Designing a nanobody against a bacterial STAS domain

The target is a STAS domain-containing protein from Chromobacteriaceae. The site is a largely helical, nonpolar surface with a few polar side chains and an adjoining loop.

Target sequence: MARARKKSDAQHSAPAALSTTPFQLTLSGEQTIYQAAELHQQLTEALGKHTAIQLELSCVSELDCAIAQVLIWLRGEAGARGVALEFIAPSQPVQDFIRLIGLQPLLPLEELAHGS

The starting binder is a 121-residue nanobody: QVQLVESGGGSVQAGGSLRLSCAASGVTSHIDMMGWFRQAPGKQREFVAAILVRSDTRYYADSVKGRFTITRDNAKNTMYLQMDSLKPEDTAVYYCNALVLDDTIEFGVYWGQGTQVTVSS

Predicted starting complex, target first:
């Protein structure tokens, strides 16, 4: 048997030593460009340390395009790394903004509402 | 100082093709995501496509999936949107967009000036 078999699905997308406790983060109030850098830093760290991220959105009072794009980025990066991602209980302002700019394919409101 | 310049817009008959380009300049850090939005007269700006630069993950609006392809030339910080099987409802101004997340000075969402696409029946 001369052929080596690689486990390509286990390289750096989901290291076995990552925490199985979900990273939980609650967003509240205005979530705009002014919050985006800290949010991105927290999420980047979590993507390297956890196999699951839960982002609670029920208390968000305002969402702008910058934060929406950070969430799109997060969905793509989590998917590429094999990190489970759940958006929990999006507030009405979040749902309204996603619908307004047509981001349902990336942040589907039905999928967000049925995060179980 | 990040600047985005779109090109490749124009007029085409239904069923035809166009290729949009978006060149990014003035970037001293990296771009995390690039994308396309569009706005038809009297309508809201809507998402078309995005590409995550590091993972090469690509997203499309349902209305364009299977007809549009987003690609990126890493060496030139240039993104492309290949638009095939064009329909009159694709008529809009198309805006290039970029997201920079890893730099406190360049952090932000950047937009181009837009390029008109007109699809006649």
């Amino acid at each position: 048997m001369a052929r080596a078999r690689k486990k390509s699905d286990a390289q750096h997308s989901a290291p076995a030593a990552l925490s199985t406790t979900p990273f939980q983060l609650t967003l509240s109030g205005e979530q705009t460009i002014y919050q985006a850098a800290e949010l991105h830093q927290q999420l980047t760290e979590a993507l390297g340390k956890h196999t699951a991220i839960q982002l609670e959105l029920s208390c968000v009072s305002e969402l702008d395009c910058a934060i929406a794009q950070v969430l799109i980025w997060l969905r793509g990066e989590a998917g590429a790394r094999g990190v489970a991602l759940e958006f929990i209980a999006p507030s009405q302002p979040v749902q309204d903004f996603i619908r307004l700019i047509g981001l349902q394919p990336l942040l589907p409101l039905e999928e967000l509402a049925h995060g179980s | 100082q990040v600047q985005l310049v779109e090109s490749g817009g124009g007029s085409v008959q239904a069923g035809g093709s166009l290729r949009l380009s978006c060149a990014a300049s003035g970037v001293t850090s990296h771009i995390d995501m690039m994308g396309w939005f569009r706005q038809a007269p009297g309508k809201q700006r809507e998402f078309v496509a995005a590409i995550l630069v590091r993972s090469d993950t690509r997203y499309y609006a349902d209305s364009v999936k299977g007809r549009f392809t987003i690609t990126r030339d890493n060496a030139k910080n240039t993104m492309y949107l290949q638009m095939d099987s064009l329909k009159p409802e694709d008529t809009a101004v198309y805006y290039c967009n970029a997201l920079v997340l890893d730099d406190t000075i360049e952090f932000g969402v950047y937009w181009g000036q837009g390029t008109q696409v007109t699809v006649s029946s």

Residues are numbered sequentially along each chain, not by an antibody scheme. All structures and binding changes here are computed, not measured. Each mutant is made from the best design so far, the incumbent, and compared with it.

At the start, the binder's CDR3 lies against target residues Ile33, Ala36, Ala37, His40, Ala66, Gln69 and Trp73. CDR1 meets target Gln69 and Ile72, while CDR2 reaches Ile72, Trp73, Gly76 and Leu106. Framework Gln44 rests on target Leu100, and framework Phe47 forms a backbone hydrogen bond with target Ile101.

Would F107P in CDR3 hurt how this binder sticks to the target? No, likely no real effect is predicted. The phenylalanine covers target Ile33, Ala36 and Ala37, while proline reaches only Ala37. Full coverage of this nonpolar patch appears dispensable.

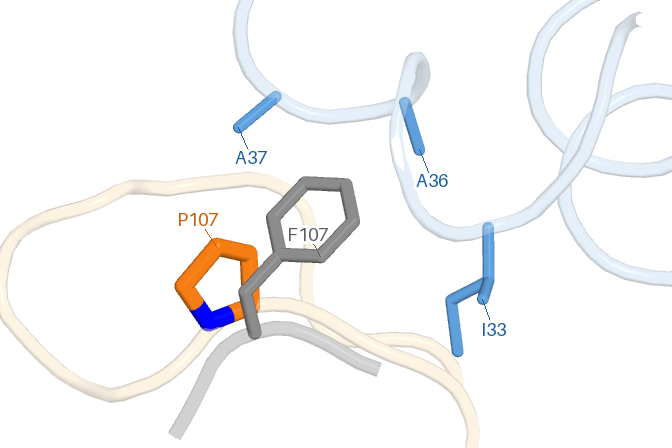
F107P beside target Ile33, Ala36 and Ala37, with the old side chain gray, the new one orange and target residues blue. Only one of the repeated predictions is pictured each time, with dashes for its possible hydrogen bonds; only those that persist from model to model count as bonds in the text.

If D102I were made in CDR3, would you call the result a stronger or weaker binder? Neither; predicted binding is comparable. The aspartate grazes target His40, and isoleucine finds no lasting partner. Elsewhere, binder Asp32, Arg54 and Asp62 engage target His40, Glu77 and Pro105, respectively, while binder Leu101 leaves target Trp73. These exchanges bring no clear gain.

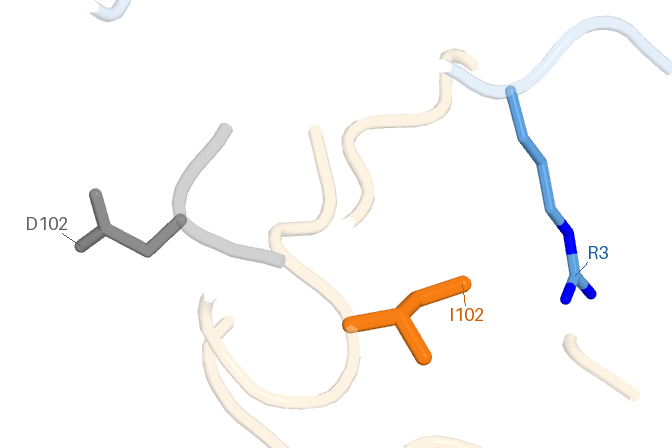
D102I with target Arg3, the old binder laid onto the new pose.

Would L52D in CDR2 be considered an affinity-maturing change? No, it erodes predicted affinity. The leucine lies against target Trp73 and Gly76, but the mutant cannot be placed reliably. A charge may be costly against this nonpolar surface, especially near target Glu77.

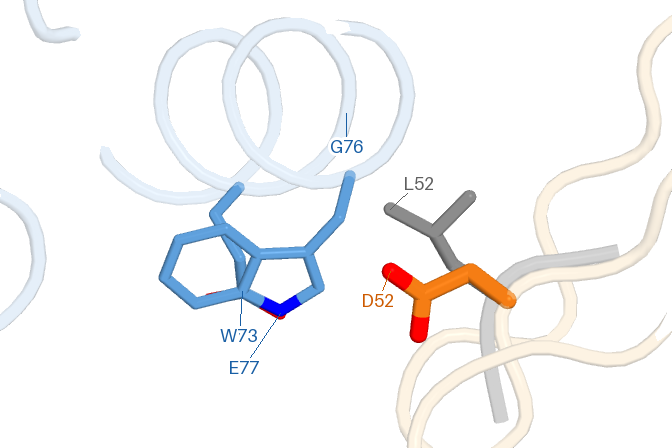
L52D with target Trp73, Gly76 and Glu77.

Would T57E in CDR2 hurt binding? No, the model predicts little effect. The threonine has no consistent target contact, and glutamate only brushes target Gly76, which binder Leu52 stops touching. The incumbent stays.

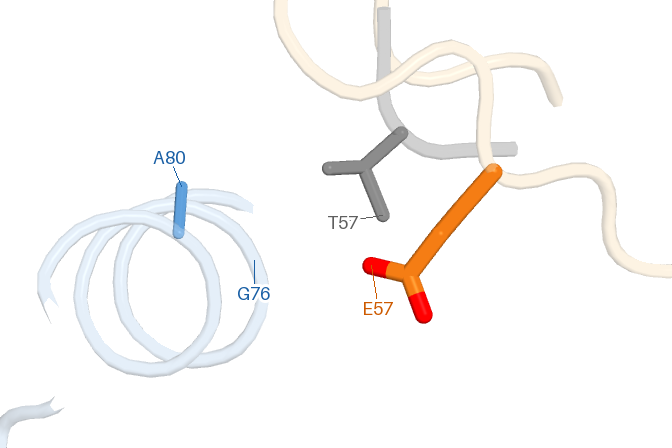
T57E with target Gly76 and Ala80.

Does L99Y in CDR3 make a stronger or weaker binder? Weaker, by prediction. The leucine rests on target Gln69, whereas the tyrosine mutant has no trustworthy pose. Its bulk or its hydroxyl could be responsible, and this mutant cannot distinguish them.

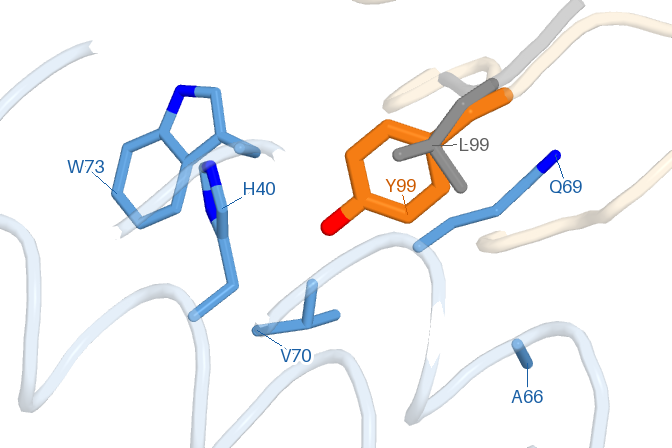
L99Y with target His40, Ala66, Gln69, Val70 and Trp73.

Would D32K in CDR1 mature affinity? No, computed affinity stays flat. The aspartate skims target Trp73, and lysine skims both Trp73 and His40, while binder Leu101 loses Trp73. With such light contact, the sign of the charge seems unimportant.

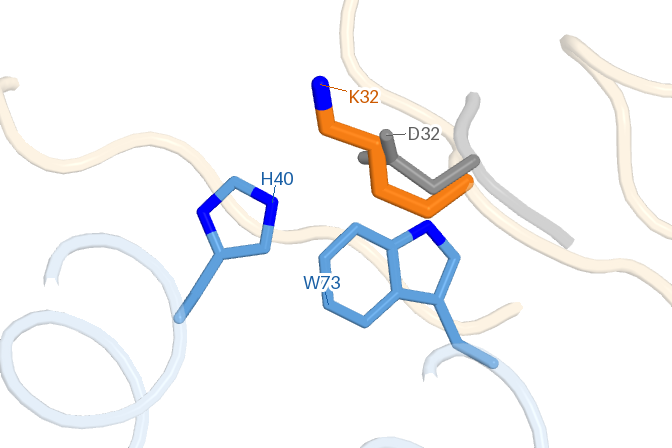
D32K with target His40 and Trp73.

Would F107V hurt the binder's grip? No real effect is expected. Valine keeps target Ile33 and Ala37 but gives up Ala36, and binder Leu101 comes off target Trp73. A small nonpolar side chain apparently serves as well as the ring.

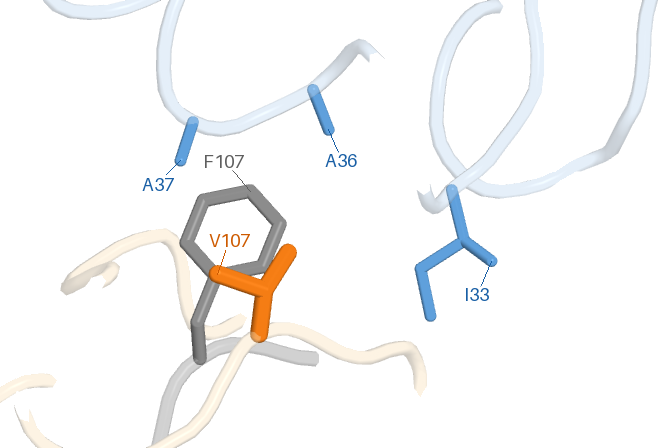
F107V with target Ile33, Ala36 and Ala37.

With F107M, is the binder stronger or weaker? Neither, in the prediction. Flexible methionine also holds target Ile33 and Ala37 and lets go of Ala36, again suggesting a patch that accepts many shapes.

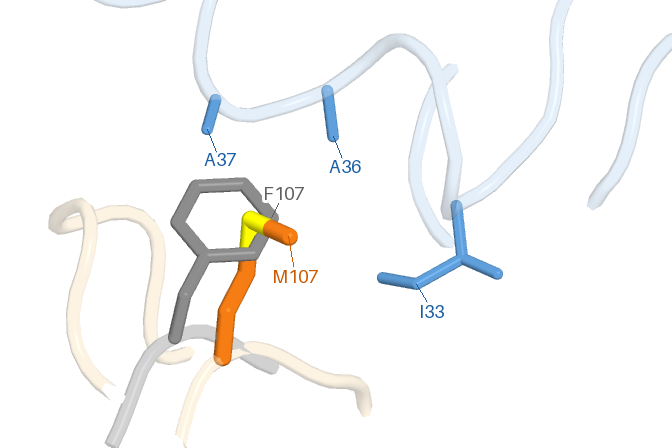
F107M with target Ile33, Ala36 and Ala37.

Is M33L in CDR1 an affinity-maturing mutation? No, modelled affinity holds level. Methionine touches target Gln69 and Ile72, while the shorter, branched leucine keeps only Ile72. Binder Asp62 picks up target Pro105, perhaps offsetting the loss.

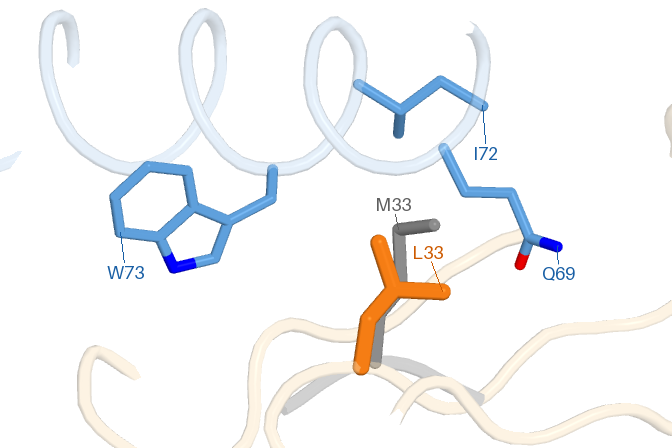
M33L with target Gln69, Ile72 and Trp73.

Would D102N hurt binding? No, it is predicted to change little. Asparagine turns the aspartate's glancing contact with target His40 into a hydrogen bond. Such a bond may simply replace one to water, and the starting design remains the incumbent.

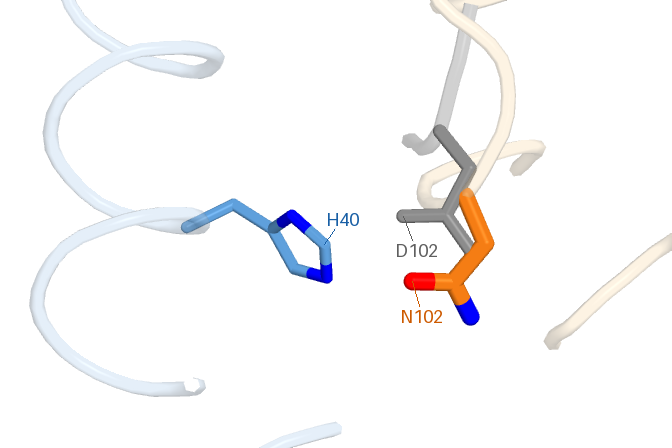
D102N with target His40.

If V109S were made in CDR3, would the binder be stronger or weaker? Stronger, the model predicts. Serine keeps the valine's contact with target Ala66 and adds a hydrogen bond to target Gln69, already a partner of binder Asn97. A small hydroxyl side chain seems to suit this meeting of nonpolar and polar surface. This mutant becomes the incumbent.

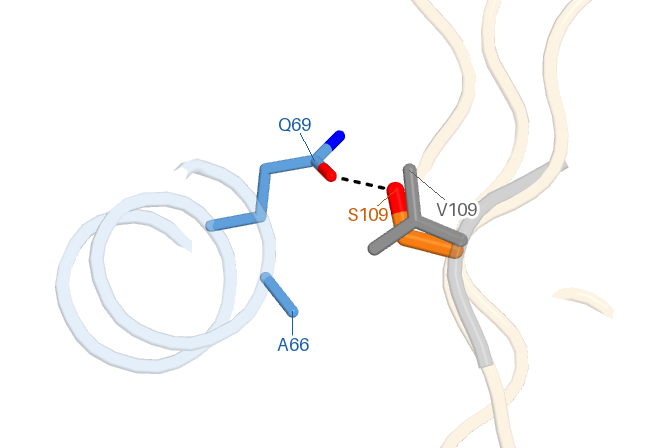
V109S with target Ala66 and Gln69.

Would T57E mature affinity with Ser109 in place? Yes, predicted affinity rises greatly. Neither threonine nor glutamate touches the target steadily. Instead, binder Phe37 gains target Ile101 and binder Phe47 gains target Gly102, while binder Leu52 leaves target Trp73 and Gly76 and binder Tyr59 leaves target Ile72.

The framework may be settling better against the target, but the contacts do not explain how glutamate would cause that. The mutation was neutral earlier, so its benefit seems to depend on the background. The incumbent now carries V109S and T57E.

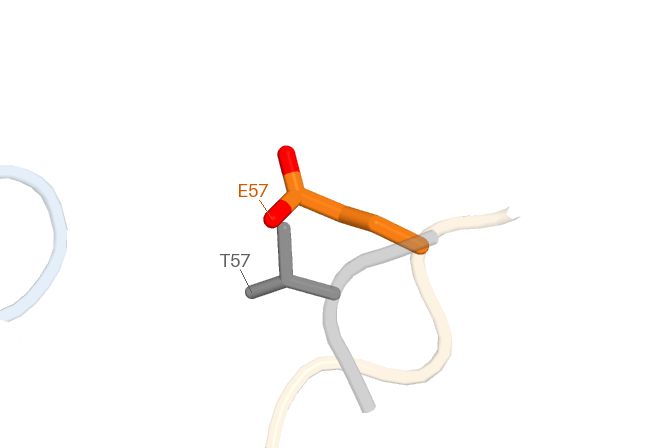
T57E, with no target residue close enough to be drawn.

Would L99F hurt how the binder sticks? No, it is predicted to help. Phenylalanine keeps the leucine's contact with target Gln69 and extends to Val70. Binder Asp32 also settles against target Trp73, and binder Arg54 is no longer near the like-charged target Arg81.

The ring probably covers more nonpolar surface. Tyrosine's poorer showing could therefore reflect its hydroxyl, although it was tested in a different background. L99F joins the incumbent.

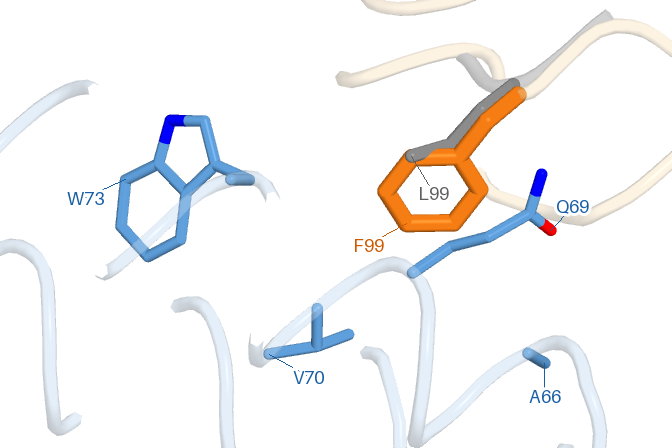
L99F with target Ala66, Gln69, Val70 and Trp73.

Does M33L make this incumbent stronger or weaker? Much weaker, according to the model. Methionine sits against target Gln69 and Ile72, but leucine hardly reaches either. Binder Phe99 gains target Ala66, while binder Ser109 loses it and binder Asp32 loses target Trp73. Leucine still held Ile72 when this mutation was neutral, so methionine's reach may matter more in the present arrangement.

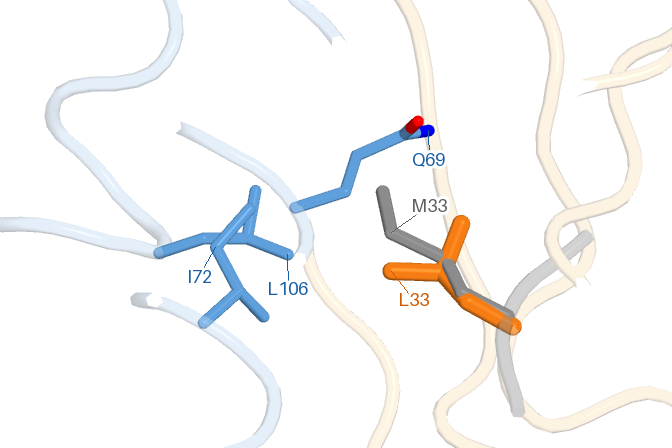
M33L with target Gln69, Ile72 and Leu106.

Would Y59I in CDR2 count as affinity maturation? No, computed affinity falls. Tyrosine now lies on target Pro105 and Leu106; isoleucine keeps Pro105 but trades Leu106 for Arg75, and the pose shifts. Binder Phe47 gains target Pro105, and binder Leu52 gains target Arg75 and Gly76. However, binder Met33, Phe37 and Gln44 lose target Gln69, Ile101 and Leu100, respectively. The broad ring may help hold the binder in position.

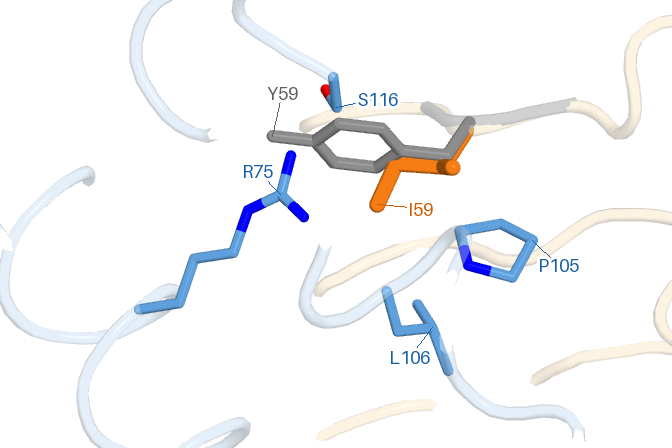
Y59I with target Arg75, Pro105, Leu106 and Ser116, the old binder laid onto the new pose.

Would S109Q hurt binding? Yes, it is predicted to hurt badly. Glutamine still touches target Ala66 but lacks serine's hydrogen bond to Gln69. Binder Trp111 also loses target Cys65, and binder Arg54 again approaches target Arg81. Polarity alone seems insufficient: glutamine is probably too long to make the same bond, and valine cannot make it at all.

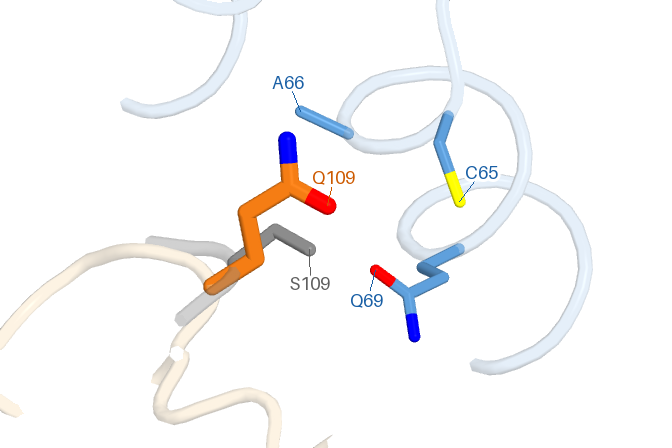
S109Q with target Cys65, Ala66 and Gln69.

If R54E were made in CDR2, would the binder be stronger or weaker? Neither; the prediction is about the same. Arginine's salt bridge with target Glu77 gives way to neighboring negative charges, while binder Met33 gains target Leu106. That salt bridge appears to contribute little, perhaps because water screens it.

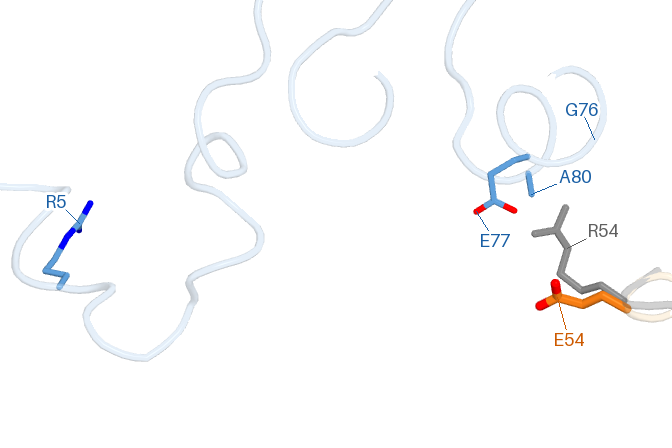
R54E with target Arg5, Gly76, Glu77 and Ala80.

Would F107V mature this incumbent's affinity? No, expected affinity stays flat. Phenylalanine now touches target Ala36, Ala37 and His40, and valine keeps them all. The ring again seems optional, and the incumbent is unchanged.

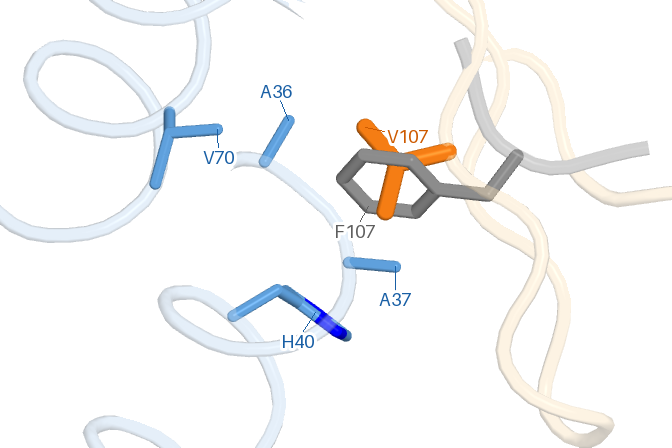
F107V with target Ala36, Ala37, His40 and Val70.

The best design overall carries T57E, L99F and V109S. It is predicted to bind far better than the starting nanobody, with a confidently modelled interface.

Its sequence is: QVQLVESGGGSVQAGGSLRLSCAASGVTSHIDMMGWFRQAPGKQREFVAAILVRSDERYYADSVKGRFTITRDNAKNTMYLQMDSLKPEDTAVYYCNAFVLDDTIEFGSYWGQGTQVTVSS

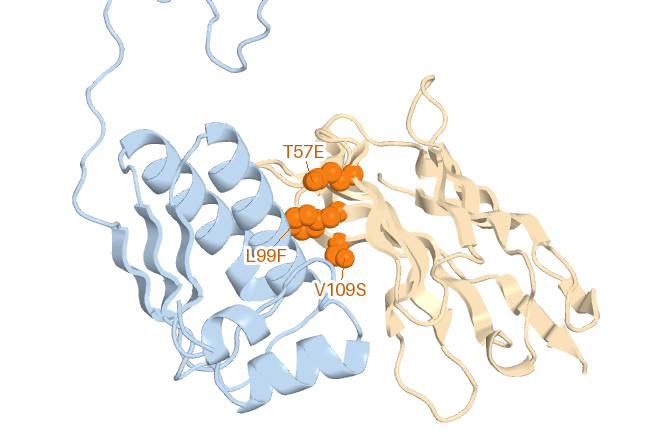
The whole final complex, with the target pale blue, the binder pale orange and side chains that differ from the start as orange spheres.

The predictions favor a binder built around target Gln69 and its nonpolar neighbors. They prefer a small hydrogen-bonding serine at binder position 109, a phenylalanine at 99 reaching target Val70, and a long, flexible methionine at 33 reaching target Ile72. At the target's loop, they favor keeping binder Tyr59 against Pro105 and Leu106. Binder Phe37 and Phe47 sit on target Ile101 and its neighbors, and binder Asn97 bonds to Gln69, though these three were never varied. Glutamate at binder position 57 is favored once Ser109 is present, for reasons that remain unclear.

Binder positions 32, 54, 102 and 107 tolerate the substitutions tried, with no clear predicted gain. The predictions argue against aspartate at 52 and tyrosine at 99 in the starting design, and against leucine at 33, isoleucine at 59 and glutamine at 109 in the improved one. They also favor retesting mutations as the interface changes, since a neutral one can become a large gain or a large loss.